The target is a fibronectin type-III domain-containing protein: MPAPDLEIVAGTTFGFEVTWEDGSGTQTPIDISGCAVRFQVRTGTDKLLVDCSTENGCIEVTDPATGIIAVQVKPEQTRGHYPSQWEGADYELRVYFPSGDVYSILRGRAKLLRGAIHD

The starting binder is a nanobody (VHH), numbered sequentially along its chain: QVQLVESGGGSVQAGGSLRLSCAASGSSYYLLEMGWYRQAPGKQRELVAAIFDGRTPEYADFVKGRFTISRDNAKNTVYLQMNSLKPEDTAVYYCKAMFLSVGSTIRLDDYWGQGTQVTVSS

Folding the sequences together gives this model.
């Protein structure tokens, strides 16, 4: 399966988990202790639509030694958005190591949906 | 049980060319990314070029149009054509493949080749 499209209903909690492992032999988790993590959604014109990070509480690294990253986009990040604002939008997940190394580990398309409930 | 088979490294004079190859085998998971990193003595490993599925290839700034990455999906093989080589390109070049599995969570599995030496003499 290719990288998943993310379909986010405006004004709702939207979450997913990513595990990142060294695939050699033993399937060893990549140790992300001390790392910062950032998840962003941007349009093709570089307009920022969603900004999640370990610093703003939208991303939790529950056990850094296991490489598990929980992303939770908060309702206020998408409240009042319309699907047309998200045309051509892409998401990216990046991990920032204390060494200064930066890895883009997941990219894909993002879409906004409107539910029947409007807040 | 993924295996990465690298080839094409060696020694060349400045201004010369080399073509690196890396073939990935042994996985039923989706091949999300293939690319090349390099590490010179005393330096950190750095991205050279990568191809993500369905996206335009990415290049490090130092490439400046000299290298071209390409992918043969039928063979799960990535190539790096390196032209106008400079002594500062001397490094061990590592192939990387990342596989994707989607279930209750998104699983990303990195695999690295053993590395191939590229040496550029002035």
């Amino acid at each position: 399966m290719p990288a998943p499209d993310l379909e986010i209903v405006a004004g709702t909690t939207f979450g997913f988990e990513v595990t990142w492992e060294d695939g050699s032999g033993t399937q060893t988790p990549i140790d992300i202790s001390g790392c910062a993590v950032r998840f962003q959604v941007r349009t093709g014109t570089d307009k920022l639509l969603v900004d999640c990070s370990t610093e703003n509480g939208c991303i939790e690294v529950t056990d850094p030694a296991t490489g598990i990253i929980a992303v939770q986009v908060k309702p206020e990040q998408t409240r009042g958005h319309y699907p047309s604002q998200w045309e051509g939008a892409d998401y990216e997940l990046r991990v920032y190591f204390p060494s200064g190394d930066v890895y883009s580990i997941l990219r894909g398309r993002a879409k906004l949906l409107r539910g029947a409930i409007h807040d | 049980q993924v295996q990465l088979v690298e080839s094409g490294g060696g020694s060349v004079q400045a201004g010369g060319s080399l073509r690196l190859s890396c073939a990935a085998s042994g996985s039923s998971y989706y091949l999300l990314e293939m690319g090349w990193y390099r590490q010179a003595p005393g330096k950190q490993r750095e991205l050279v070029a990568a191809i993500f599925d369905g996206r335009t290839p990415e290049y490090a700034d130092f490439v400046k149009g000299r290298f071209t990455i390409s992918r043969d999906n039928a063979k799960n093989t990535v190539y790096l054509q390196m032209n106008s080589l400079k002594p500062e390109d001397t490094a061990v070049y590592y192939c990387k493949a990342m596989f994707l599995s989607v279930g209750s969570t998104i699983r990303l599995d990195d695999y690295w080749g053993q590395g191939t030496q590229v040496t550029v003499s002035s």

All structures and binding effects here are model predictions, and experiments might show otherwise.

The first mutant combines L100V, I106V and Y111K in the binder's CDR3 and is predicted to bind far worse than the starting design. Originally, L100 rests on target P2 and A3, and Y111 lies against target G23 and S24 while hydrogen bonding to Q27. I106 sits among target P4, V18 and L106, its backbone paired with E17 and T19. The mutant cannot be placed reliably, so lost nonpolar packing is only a possible cause. The starting design remains the template, the best design so far, on which each new mutant is built.

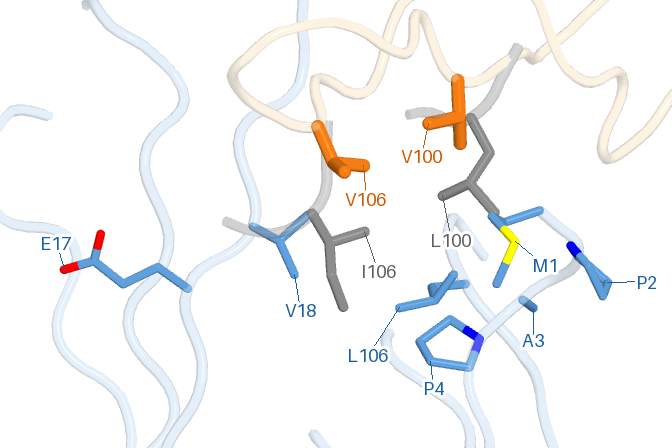
I106V and L100V are overlaid on the template's pose near target P2, A3, P4 and V18, with old side chains gray, new ones orange and target residues blue. Here and below, any dashes link polar atoms that lie close in one sampled model; the description keeps to bonds found in a majority of the models.

Binder replacements L32I, I106T and Y111R are strongly disfavored by the calculation. L32, in CDR1, only grazes target A3, I105 and L106. Threonine would bring a hydroxyl into the nonpolar surroundings of I106, a plausible cost, but no dependable complex emerges to support that reading.

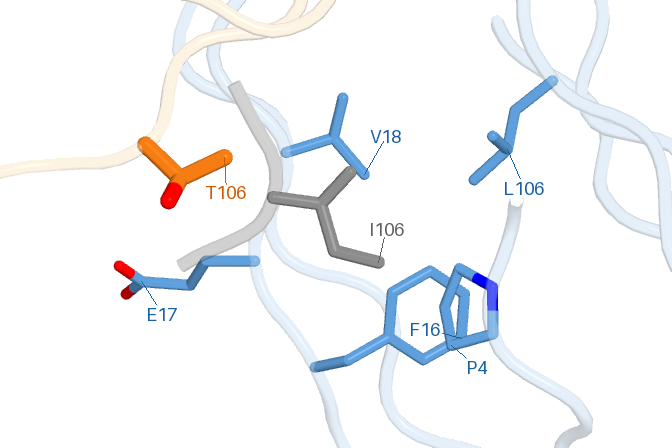
I106T is overlaid on the template's pose beside target P4, V18 and L106.

With L32Y, I106P and Y111I, the nanobody is expected to be a much weaker binder. Its position on the target is uncertain. Proline lacks an amide hydrogen and could disrupt the backbone pairing with target E17 and T19, though the other replacements may also contribute.

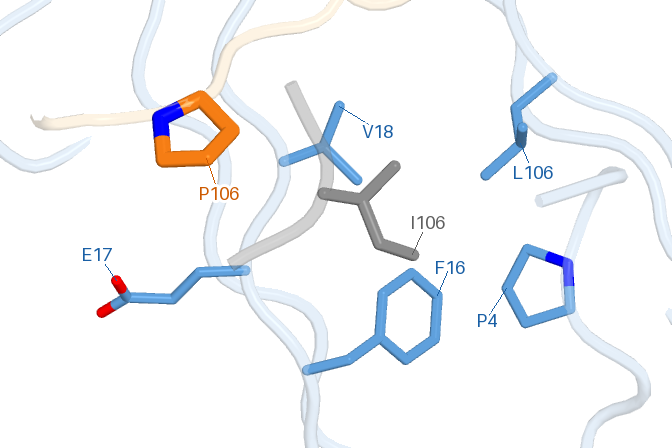
I106P is drawn on the template's pose near target P4, E17, V18 and L106.

F99Y, alone in CDR3, is predicted to bind better and becomes the template. Neither ring keeps a steady contact with the target, so the contacts do not explain why the added hydroxyl helps.

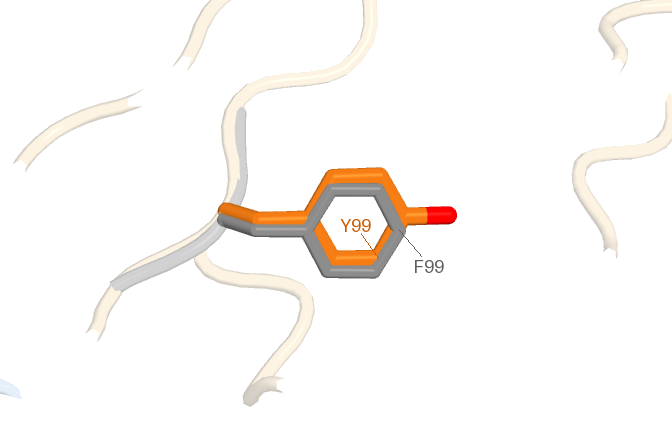
F99Y is shown with no target residue close enough to draw.

The predicted effect of binder replacements D53P, L108F and Y111I is strongly negative. D53, in CDR2, just brushes target P2, whereas L108 nestles among target V18, W20, I105 and L106 and pairs its backbone with T19 and E21. A phenyl ring may fit poorly there, but the mutant yields no trustworthy structure, and the replacements cannot be separated.

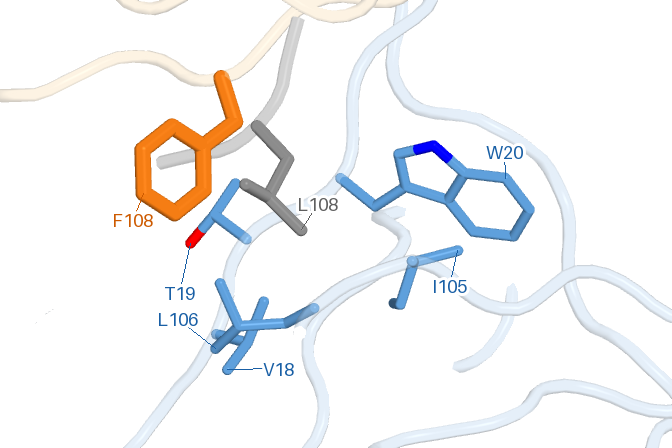
L108F is overlaid on the template's pose among target V18, W20, I105 and L106.

The CDR2 mutant F52W is predicted to bind far worse. F52 lies against target R107, and with tryptophan the model finds no convincing placement for the binder. The larger ring may lack room among its present neighbors.

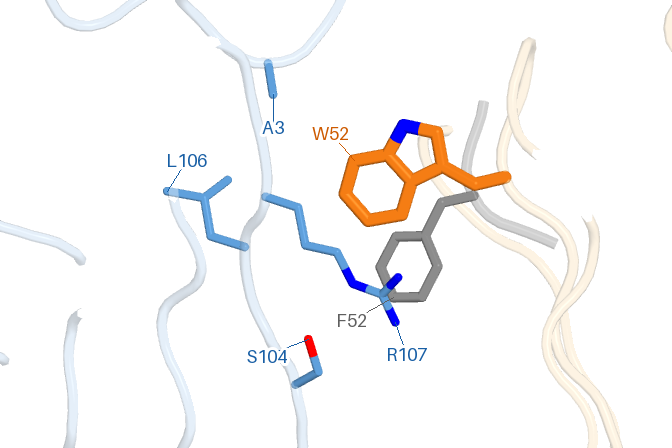
F52W is drawn on the template's pose beside target S104, L106 and R107.

Together, R107V, L108I and Y111W in CDR3 are disfavored by the calculation. Binder R107 forms a salt bridge with target E21, which valine merely touches. I108 keeps the backbone pairing and the contact with target W20 but loses V18, I105 and L106, suggesting that leucine's branching fits better. W111 still covers target G23 and S24 but gives up the hydrogen bond to Q27. Any of these losses could matter.

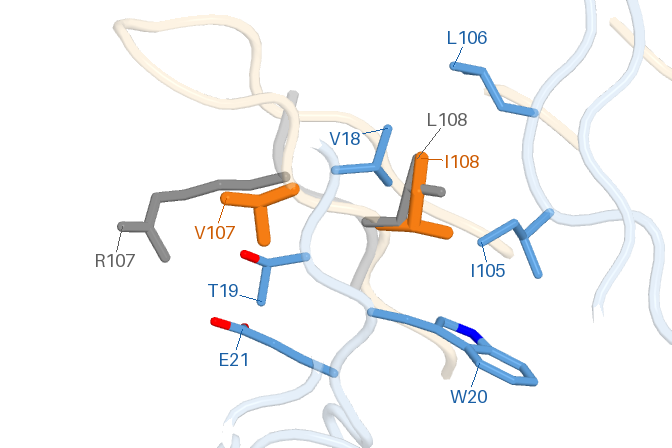
Binder L108I and R107V are shown with target V18, W20, E21, I105 and L106.

Binder R107H alone has a large negative predicted effect. Histidine is shorter than arginine and mostly neutral, so it would probably forfeit the salt bridge to target E21. That is at most a partial explanation, since the valine mutant also lacks the bridge yet keeps a defined binding mode, which this one does not.

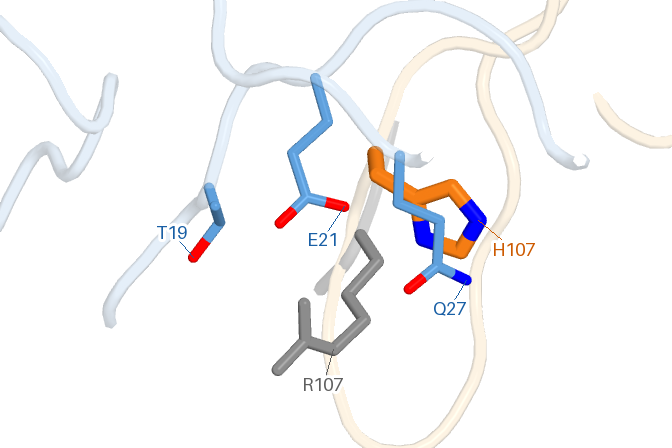
Binder R107H is shown near target T19, E21 and Q27.

A nanobody carrying Y30R, R107D and L108I is expected to be a far weaker binder. Y30, in CDR1, normally leans on target M1 and P2, and aspartate at binder position 107 would face the like charge of target E21. Repulsion is plausible, but the modelled complex is too uncertain to assign a cause.

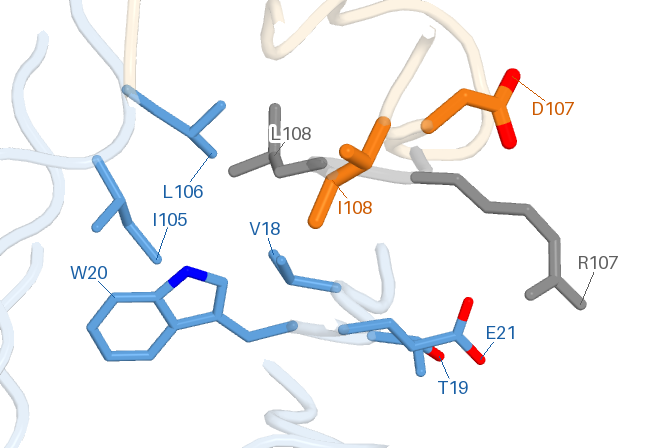
Binder L108I and R107D are shown with target V18, W20, E21 and I105.

The CDR3 combination L100I, T105R and D109Y is favored by the calculation, and all three replacements enter the template. Where T105 touches only target E17, R105 forms a salt bridge with it and extends across V18, T19 and I68. Y109 removes a negative charge beside target E21 and lies against E21 and Q27. Position 100 shifts from target P2 to A3. Better charge matching along this acidic strand probably helps, although no replacement is tested alone.

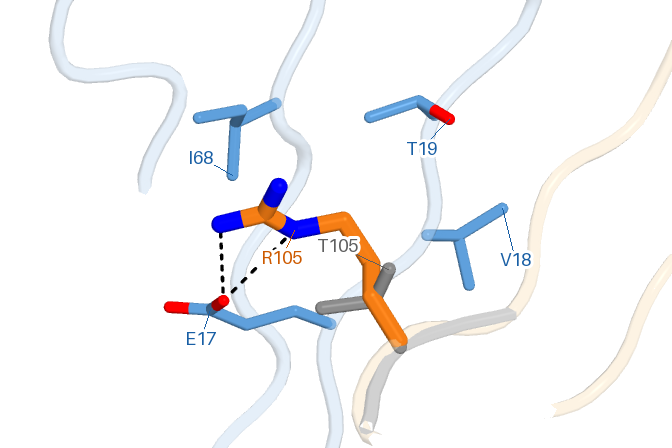
T105R is shown with target E17, V18, T19 and I68.

The CDR2 mutant with F52W, R55G and E58D is predicted to bind better and becomes the template. W52 keeps the contact with target R107 and spreads onto S104, I105 and L106. G55 gives up arginine's salt bridge to target D90, while D58 preserves the bridge to target R107. Since F52W alone is strongly disfavored in an earlier template, context appears decisive. Smaller neighbors may make room for the indole, though the intervening CDR3 changes could also matter.

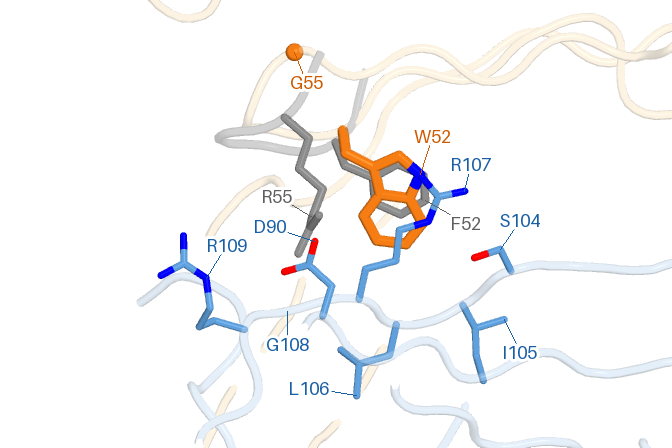
F52W and R55G are shown with target D90, S104, I105, L106 and R107.

Binder replacements L32Y, T56S and R107H have a negative predicted effect. Y32 reaches target A3 and R107, hydrogen bonding to the latter's backbone, and binder H107 hydrogen bonds to target T19. Position 56 makes no lasting contact either way. Meanwhile W52 loses target S104, I105 and L106, which may outweigh the new contacts.

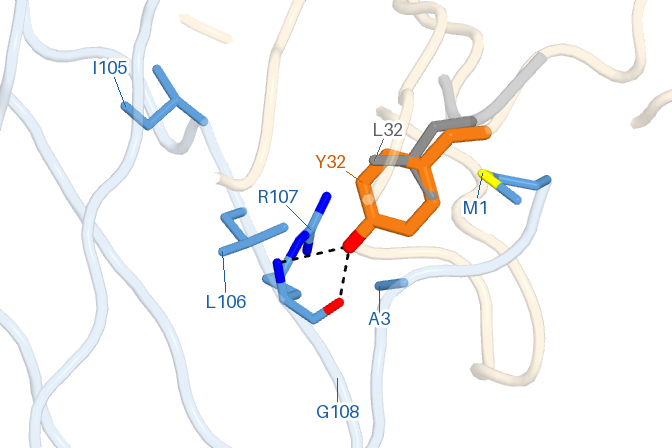
L32Y is shown near target A3, I105, L106 and R107.

On its own in this template, binder R107H leaves predicted binding about the same and is not carried forward. The arginine now only skims target T19 and has no E21 salt bridge to lose, which may explain the contrast with its earlier replacement. Histidine gains a hydrogen bond to T19, while binder R105 loses its packing against target V18 and T19.

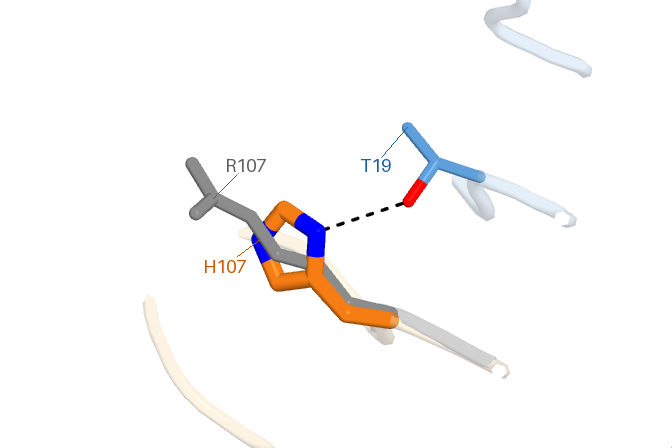
Binder R107H is shown beside target T19.

L32Y by itself is expected to give a weaker binder. Tyrosine engages target A3 and L106 more closely than leucine does and again hydrogen bonds to the backbone of target R107. As in the triple mutant with T56S and R107H, W52 loses target L106, so the two large rings may compete for the same surface.

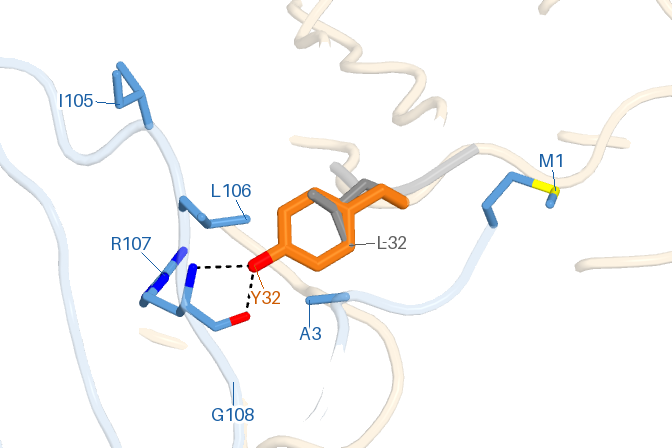
L32Y is shown with target M1, A3, L106 and R107.

The single binder replacement L108F is strongly disfavored by the calculation. Leucine here fits against target V18, W20 and I105, while the phenylalanine mutant has no reliable bound arrangement. This isolates position 108 as sensitive, probably because a rigid ring cannot occupy that space without disturbing the backbone pairing.

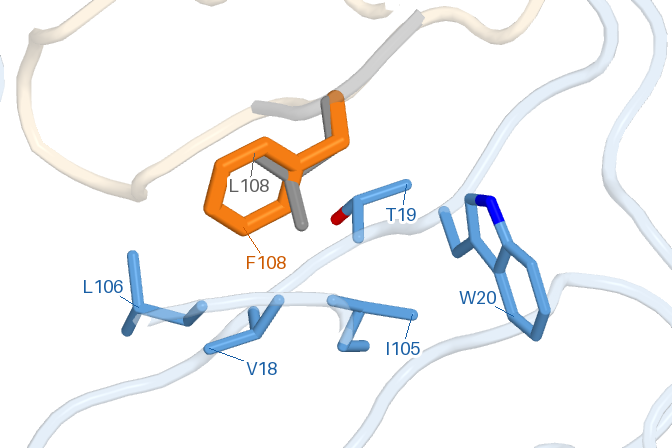
L108F is overlaid on the template's pose near target V18, T19, W20 and I105.

The CDR1 mutant Y30S is predicted to bind worse. Tyrosine covers target M1 and P2, whereas serine reaches only P2, and binder I100 slips from target A3 to P2. A broad ring seems to suit the target's nonpolar N-terminus better than a small polar group.

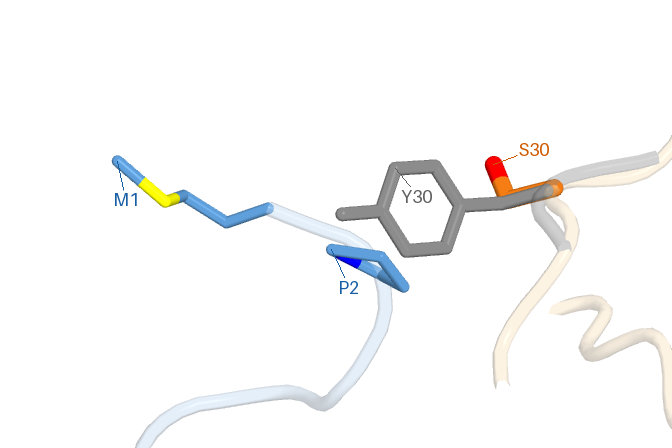
Y30S is shown beside target M1 and P2.

For L31P, also in CDR1, the predicted effect is negative. Neither residue holds a contact with the target, but Y30 loses target M1 and P2 as binder Y29 and L32 take them over. Proline's constrained backbone probably reshapes the loop.

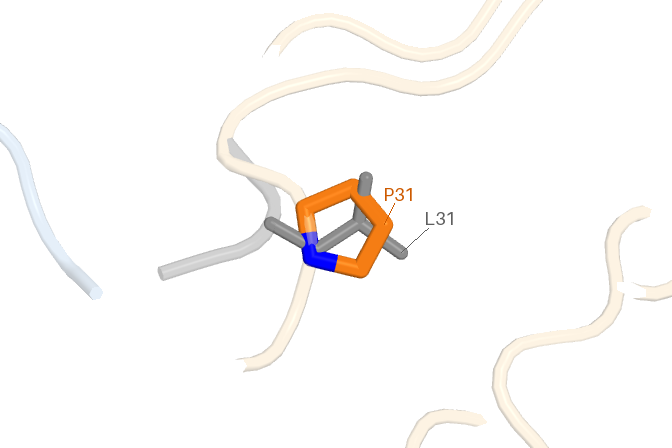
L31P is shown with no target residue near enough to draw.

The nanobody with D53I, D58E and Y109R is predicted to bind worse. R109 gains a salt bridge to target E21, E58 retains the one to target R107, and I53 loses aspartate's faint contact with target P2. Elsewhere, binder Y37, W52 and Y111 lose target Y103, S104 and S24, respectively. The new charge pair apparently does not repay the lost packing.

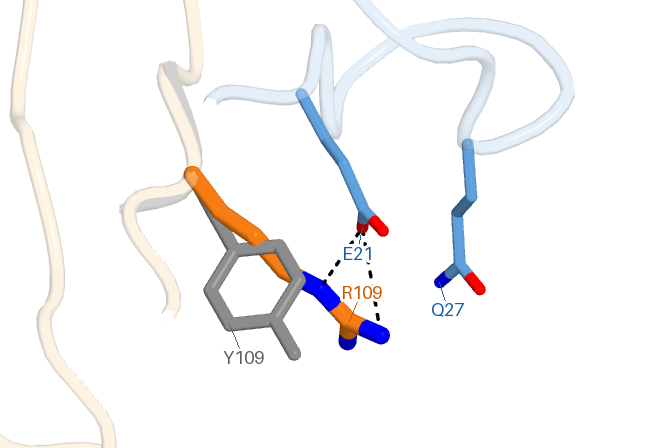
Y109R is shown with target E21 and Q27.

The best design overall carries F52W, R55G, E58D, F99Y, L100I, T105R and D109Y. It is expected to be a far stronger binder than the starting nanobody, with moderate confidence in its modelled interface.

Its sequence is: QVQLVESGGGSVQAGGSLRLSCAASGSSYYLLEMGWYRQAPGKQRELVAAIWDGGTPDYADFVKGRFTISRDNAKNTVYLQMNSLKPEDTAVYYCKAMYISVGSRIRLYDYWGQGTQVTVSS

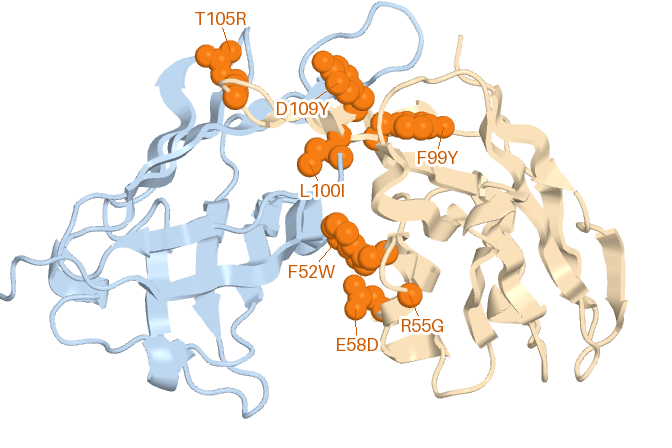
The whole final complex shows the target in pale blue and the binder in pale orange, with side chains that differ from the start as orange spheres.

Against this target, the predictions favor a CDR3 that pairs backbone to backbone with the stretch from E17 to G23, through binder I106, L108 and D110. Aliphatic side chains suit the nonpolar surface there, with I106 against target P4, V18 and L106, and L108 against V18, W20 and I105. The evidence is firmer for L108, since I106, like Y111 over target G23 and S24, is only replaced in combinations. Nearby, the favored set puts arginine at binder 105 opposite target E17, uncharged tyrosine at 109 beside E21, and isoleucine at 100 on A3.

Around this core, the predictions favor binder Y30 on the target's N-terminus and Y99 despite its lack of steady contact. They favor W52 across target S104 to R107 when accompanied by G55 and D58, the latter pairing with target R107. They disfavor phenylalanine at binder 108, serine at 30, proline at 31 and tyrosine at 32, as well as new polar contacts that come at the expense of existing packing. Replacements at binder 52 and 107 depend on the surrounding sequence and need reassessing whenever the template changes.